The binder covered a mostly loop-built surface on 3-deoxy-manno-octulosonate cytidylyltransferase from the Bacteroidota/Chlorobiota group, taking in the C-terminal helix, the stretch leading into it and a neighbouring loop.

Target sequence: MNILAIIPSRYASTRFPGKPLVMINGKTMIRNVYERVSKIVDNVIIATDDYRIENEAKSFNANYVMTSTEHKSGTDRCAEALLIYEKQTNKKFDAVINIQGDEPFIESEHIEKVLNVIKQKQTQIASLVKEINNNEDVFNPDKPKVIINKNNNAIYFSRSPIPYIRDTKKEEWHLKNKFFKHIGIYAYKSNILLEITKLQQSILEKAESLEQNRWIENGYTITIDYTKRESLSIDTEEDLKKALNF

Starting minibinder, 66 residues: SDEEASRFFNELLRKAKKGSRSAIAKLMLLYVELKRKGRLTEENRKKFLAFVKKNDFEETLKMFEQ

This is the structural model for those sequences.
Amino acid sequence: MNILAIIPSRYASTRFPGKPLVMINGKTMIRNVYERVSKIVDNVIIATDDYRIENEAKSFNANYVMTSTEHKSGTDRCAEALLIYEKQTNKKFDAVINIQGDEPFIESEHIEKVLNVIKQKQTQIASLVKEINNNEDVFNPDKPKVIINKNNNAIYFSRSPIPYIRDTKKEEWHLKNKFFKHIGIYAYKSNILLEITKLQQSILEKAESLEQNRWIENGYTITIDYTKRESLSIDTEEDLKKALNF
Amino acid sequence: SDEEASRFFNELLRKAKKGSRSAIAKLMLLYVELKRKGRLTEENRKKFLAFVKKNDFEETLKMFEQ
């Protein structure tokens, strides 16, 4: 199975403009991600729409593609990047793993587990969950909860606590039932990636602000594996600079 | 100042204990930086390592120490 890792990366954001170029341990954030993923996946590219990120990729001889400035999601950028890179290299890839550019310390276990799931013949889309071990996370809308069926396929993703635990105090829900939070890493069969990025934004996706609900709502399956390791990301420039410069 | 560093360290530790993924990452970076410079207090070192052990972050910490 030929797998392409794609790191979609934008310069512009409202919360942290230029985040991919911030220095961490002597290397830019995007370089840290690229090099860490390259230890696990043979084919890795950066997909960007900004010349400053392009220039950084060139500076450390990374493979990259320039993509449209009009993409509204990293998933859409990955689909375009796949097509461009296949044409440029005359290579075909059976699957894509979407690597977020703001996780310079991405867990190798997360990458390896998602890749193992997508290698299964029937898997369309692969992702991960982690068991919730505290009550606060069950009710935290920034940590989407996932219900999983007997075949390890996701039923639904919600910012609300799911399932509802009847006749139980909310403080005790996590003691009476297992709850799982989503670890936001994805792999896709390449044809499925191209299909799902042509779908219109859906009602449940809009309501939850969770892109993956579009795919489930349209009958695609997301096959889940489990991890005990947390995903870590970097959200603000000020505190990051402060942490690095003491 | 060492006082500022310790105050920020404990602020990040408080947020990390509440599950902030970004606070955890920043705390790990700050820990490595202060340790490298010999500016990490023994009290804060013990607090941090207890947090790491309780939350199974030992292998994660090794990645930040590279």

None of these binders was made or assayed, so structures and outcomes alike are computed predictions.

Binder helix 2 ran across target L232, D235, D239 and A243. Helix 1 met the target's terminal F246, and helix 4 lay against target F105 and E107. Each candidate was built on the best design so far, and its mutations, all in the binder, were carried forward only if it ranked higher.

## Candidate 1: G19->W and M63->F

With G19->W and M63->F, the binder's predicted hold on the target loosened. Binder G19, in a loop, had made a backbone hydrogen bond to target K143, while M63 in helix 4 had rested against target R36, F105 and E107. The variant could not be placed reliably. Either aromatic ring may have been too bulky, but their effects could not be separated.

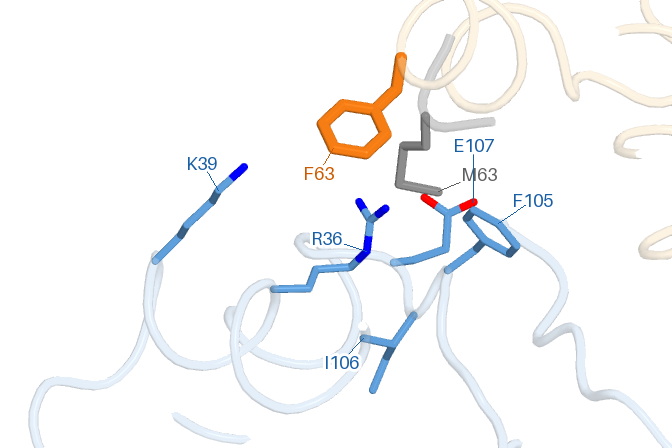
M63->F overlaid on the earlier design's pose, with the old side chain gray, the new one orange and target residues including R36, F105 and E107 blue. Only one of the repeated predictions is pictured each time, with dashes for its possible hydrogen bonds; the description keeps to bonds found in a majority of the models.

## Candidate 2: M63->L

If tested, M63->L would be expected to come out ahead of the starting design, and it was kept. Leucine only grazed target R36, F105, I106 and E107, and binder R21 lost its hydrogen bond to target S231. These sparser contacts did not explain the gain, although leucine's good helix propensity and lower flexibility may have helped.

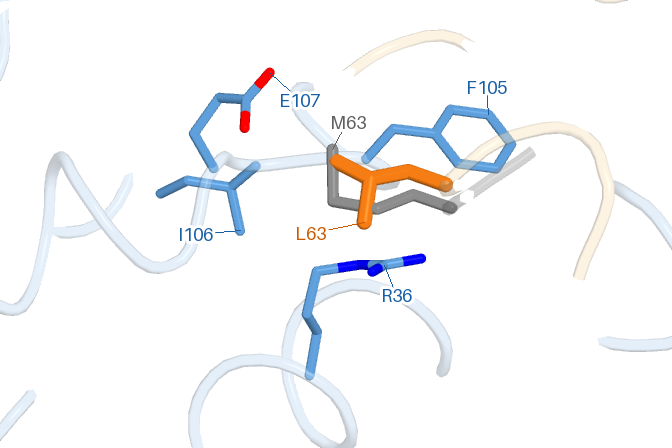
M63->L beside target R36, F105, I106 and E107.

## Candidate 3: F64->W

The call for F64->W was that predicted binding went down. In helix 4, phenylalanine had bridged target F105 and L232, whereas tryptophan kept only F105. Binder M28 and F57 picked up contact with target L232, but apparently could not substitute for a ring spanning both hydrophobic residues.

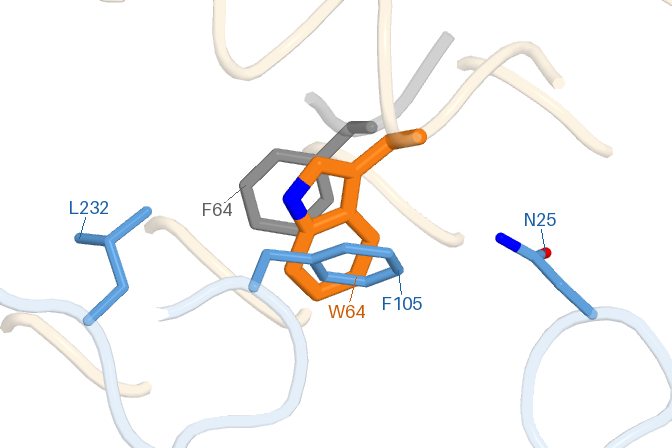
F64->W with target N25, F105 and L232.

## Candidate 4: E59->D and F64->H

For the variant with E59->D and F64->H, modelled binding deteriorated. Binder E59 had lain against target R229, and binder F64 against target F105 and L232. No dependable arrangement of the new complex emerged. A shorter acid or a more polar ring could each have been responsible.

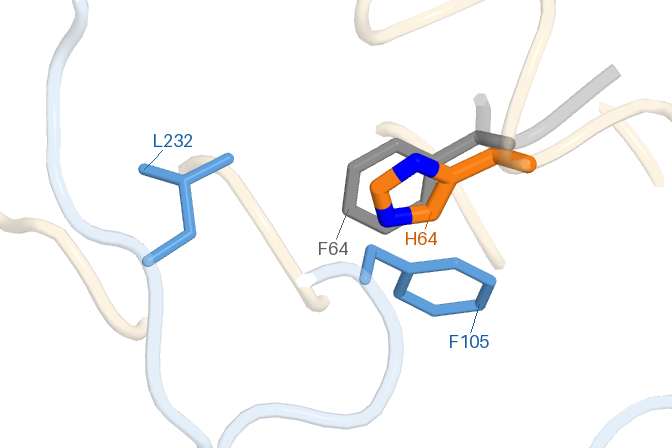
F64->H next to target F105 and L232.

## Candidate 5: E33->R

Predicted binding after E33->R was better than that of the best design so far, and the mutation stayed. Glutamate in helix 2 had simply leaned on target L244. Arginine lay along target L244, N245 and F246 and hydrogen-bonded to the backbone of L244 and F246, while binder K15 gained a salt bridge to target D239. A long, positive hydrogen-bond donor plausibly suited the backbone oxygens at the end of the target chain.

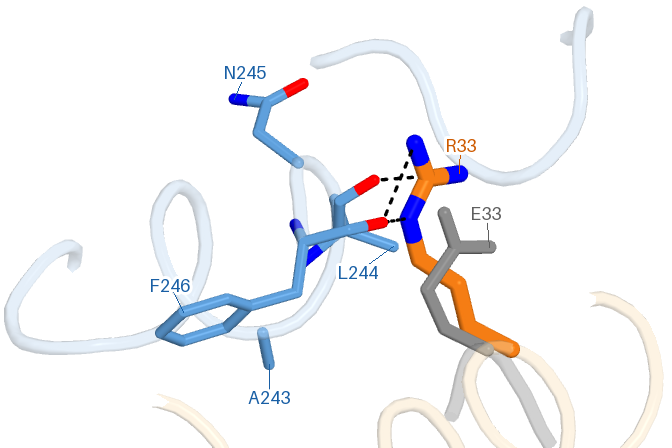
E33->R alongside target A243, L244, N245 and F246.

## Candidate 6: R21->W

With R21->W, the computed grip on the target weakened. Arginine in helix 2 had contacted target E230 and L232 and hydrogen-bonded to the S231 backbone. Tryptophan instead touched target K143 and L232 and bonded to E230, and binder K15 gained a salt bridge to target E238. The lost backbone bond, or the lost positive charge beside target E230, may have outweighed these additions.

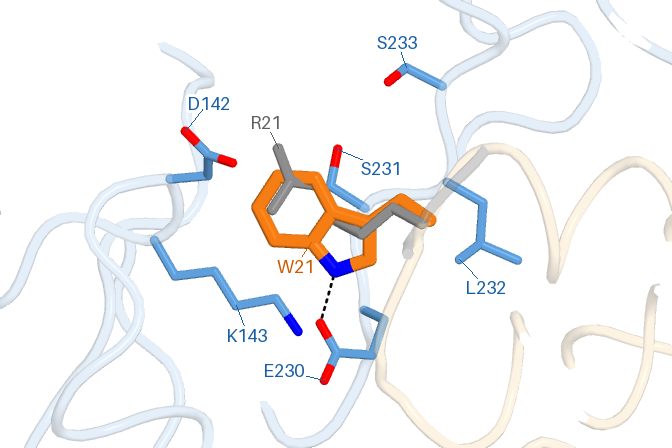
R21->W among target K143, E230, S231 and L232.

## Candidate 7: L63->F

In a test, L63->F would be expected to fall far behind the best design so far. Leucine had by now settled against target E107, and phenylalanine traded that for target R36 and F105. Farther away, binder K26 replaced K15 in the salt bridge to target D239, and binder R21 lost its bond to the target S231 backbone. I suspect the ring was too large and shifted the whole binder.

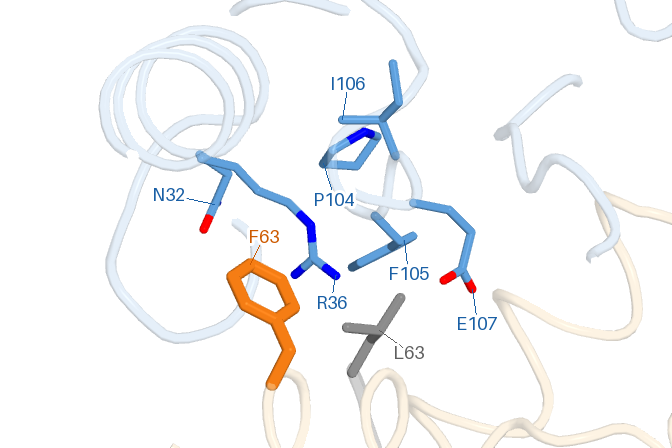
L63->F near target R36, F105 and E107.

## Candidate 8: K37->I

The prediction for K37->I was essentially flat binding, so lysine remained. It had reached from helix 2 to hydrogen-bond with the backbone of target F246, a residue that isoleucine merely brushed. Binder R33 also lost some of its contacts with the target's tail. The contacts did not reveal why these losses cost so little.

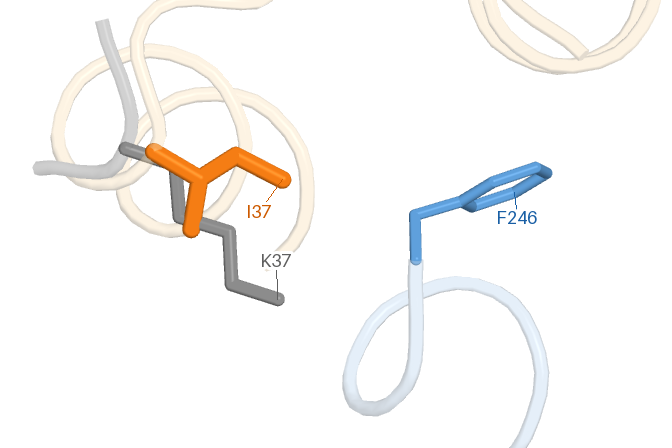
K37->I beside target F246.

## Candidate 9: R33->V

For the R33->V variant, binding was predicted to decline. Valine made only glancing contact with target A243, L244 and F246, and arginine's hydrogen bonds to the target backbone disappeared. The salt bridge to target D239 also passed from binder K15 to K26. Together with the earlier glutamate, this suggested that the position needed both reach and a hydrogen-bond donor.

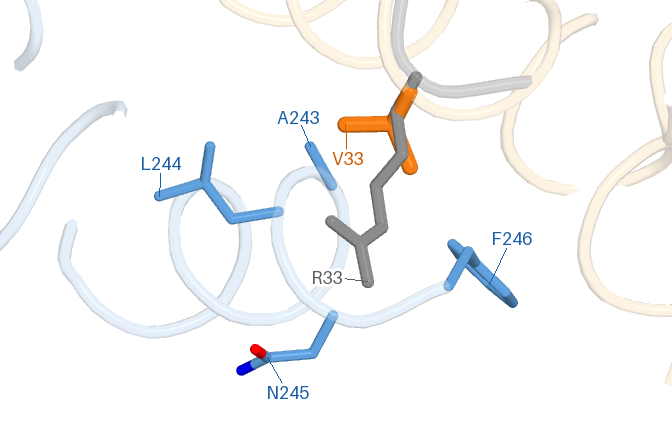
R33->V with target A243, L244, N245 and F246.

## Candidate 10: K26->N and L30->I

After K26->N and L30->I, computed binding surpassed that of the best design so far, and both helix 2 mutations were carried forward. Lysine had hydrogen-bonded to target T236 and contacted D239 and L240, while asparagine retained only D239. Isoleucine met target A243 and F246 just as leucine had, and binder S22 lost a hydrogen bond to target D235. Nothing in these contacts accounted for the gain, and neither mutation could be credited alone.

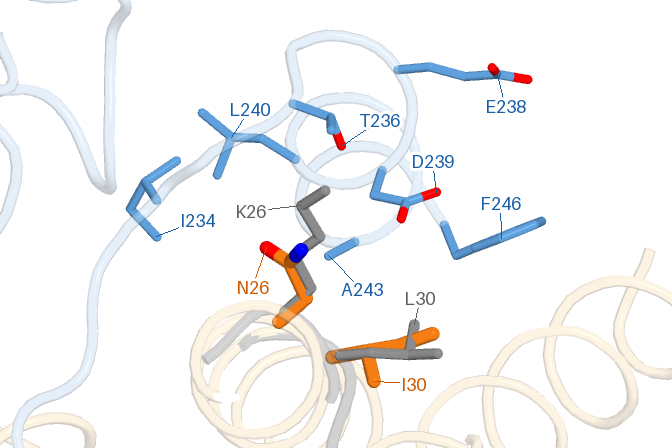
K26->N and L30->I facing target T236, D239, L240, A243 and F246.

## Candidate 11: R21->E and L63->M

With R21->E and L63->M, the modelled hold loosened sharply. Glutamate gave up arginine's packing against target E230 and L232, and although it formed a salt bridge to target K181, it put a negative charge close to E230. Methionine touched target R36 and F105 in addition to E107, but had already ranked below leucine. Charge repulsion and the reversion may both have contributed.

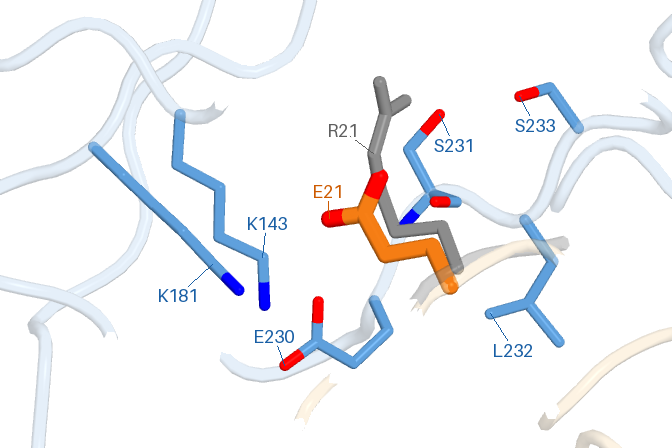
R21->E among target K181, E230, S231 and L232.

## Candidate 12: N26->I

Put to the test, N26->I would be expected to beat the best design so far, and it was adopted. Asparagine had contacted only target D239, whereas isoleucine also reached I234 and L240. Among other shifts, binder S22 gained hydrogen bonds to target D235 and the T236 backbone, while binder L29 left target L244. Despite the nearby acids, this site seemed to prefer a branched hydrophobic side chain to either polar residue.

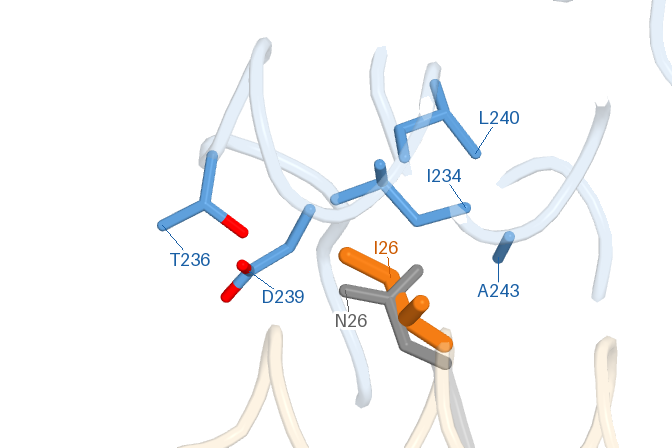
N26->I with target I234, D239 and L240.

## Candidate 13: F64->M

For F64->M, the computed verdict was weaker binding. Like tryptophan, methionine kept target F105 and lost L232. Binder L29 and L63 also came away from target F105, and a new salt bridge from binder E59 to target R229 evidently did not compensate. Phenylalanine's shape probably helped organize this hydrophobic cluster.

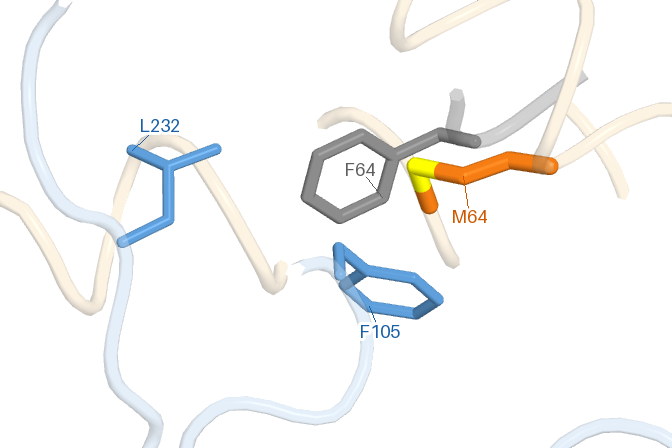
F64->M beside target F105 and L232.

## Candidate 14: A5->V and E59->Q

For the variant with A5->V and E59->Q, predicted binding stayed about the same, and neither was retained. Valine in helix 1 rested on target F246 as alanine had, and glutamine preserved glutamate's contact with target R229. Binder E4 and K37 stopped packing against target F246. Both mutated positions looked tolerant, though opposing effects could have cancelled.

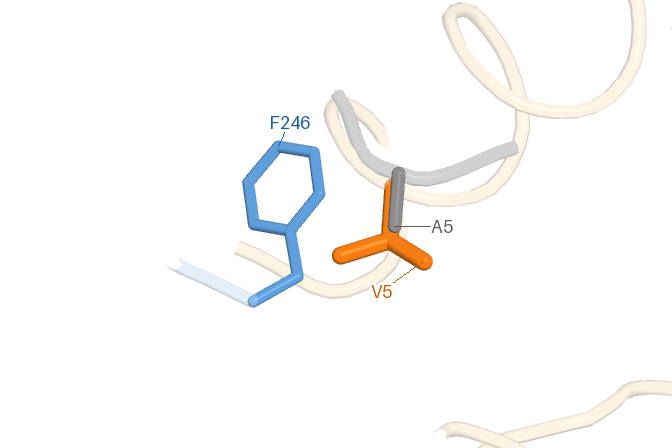
A5->V next to target F246.

## Candidate 15: S22->D and I30->L

Binding after S22->D and I30->L was predicted to exceed that of the best design so far, and both were kept. Near the start of helix 2, aspartate preserved serine's hydrogen bonds to the backbone of target D235 and T236 and to the T236 side chain, and packed against both residues. The bonds to target S233 and the D235 side chain were lost.

A carboxylate is a strong acceptor for backbone amides, which may have offset its closeness to the acidic target D235 and D239. The restored leucine still contacted target A243 and F246, and its share of the gain was not isolated.

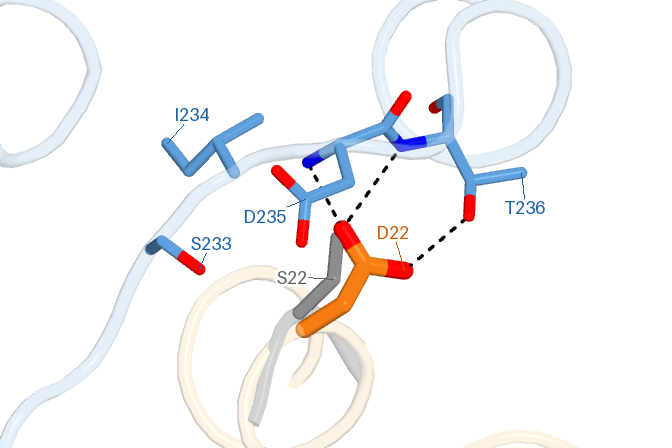
S22->D alongside target S233, I234, D235 and T236.

## Candidate 16: A5->S

With A5->S, the predicted hold was effectively unchanged, and alanine stayed. Serine kept the contact with target F246, while binder R21 slipped off target E230. As with valine, a different small side chain seemed to serve about equally well at this spot on helix 1.

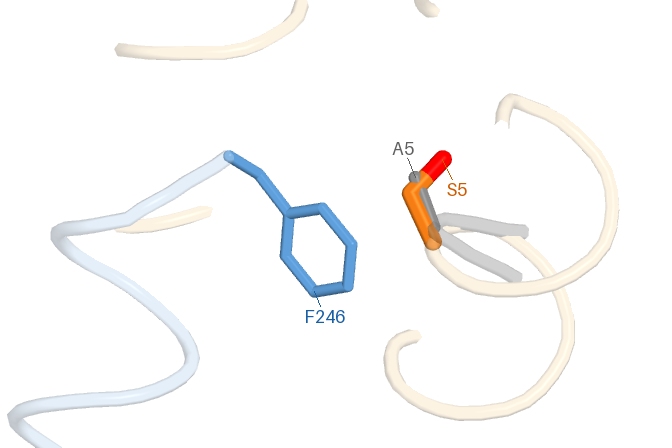
A5->S beside target F246.

## What the predictions favored

The best design overall was candidate 15, with predicted binding far better than that of the start. Its net mutations were S22->D, K26->I, E33->R and M63->L.

Final sequence: SDEEASRFFNELLRKAKKGSRDAIAILMLLYVRLKRKGRLTEENRKKFLAFVKKNDFEETLKLFEQ

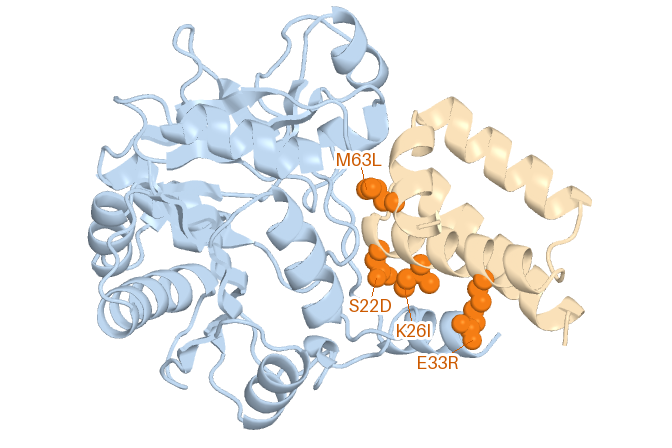
The whole final complex, with the target pale blue, the binder pale orange and the side chains that differ from the start as orange spheres.

The predictions favored a binder with closely fitted hydrophobic side chains: phenylalanine at 64 across target F105 and L232, a compact leucine at 63, and isoleucine at 26 against target D239 and L240. Binder F8, never varied, and an aliphatic residue at 30 covered target A243 and F246.

Around these, the favored polar residues engaged the target's backbone. Binder R33 reached the C-terminal tail, binder R21 bonded to target S231, and binder D22, tried only together with L30, accepted bonds from target D235 and T236. Binder positions 5, 37 and 59 appeared more forgiving.

The changes to avoid in the binder, on these predictions, were an aromatic ring at 63, tryptophan or methionine at 64, a short or acidic residue at 33, and tryptophan or probably an acid at 21.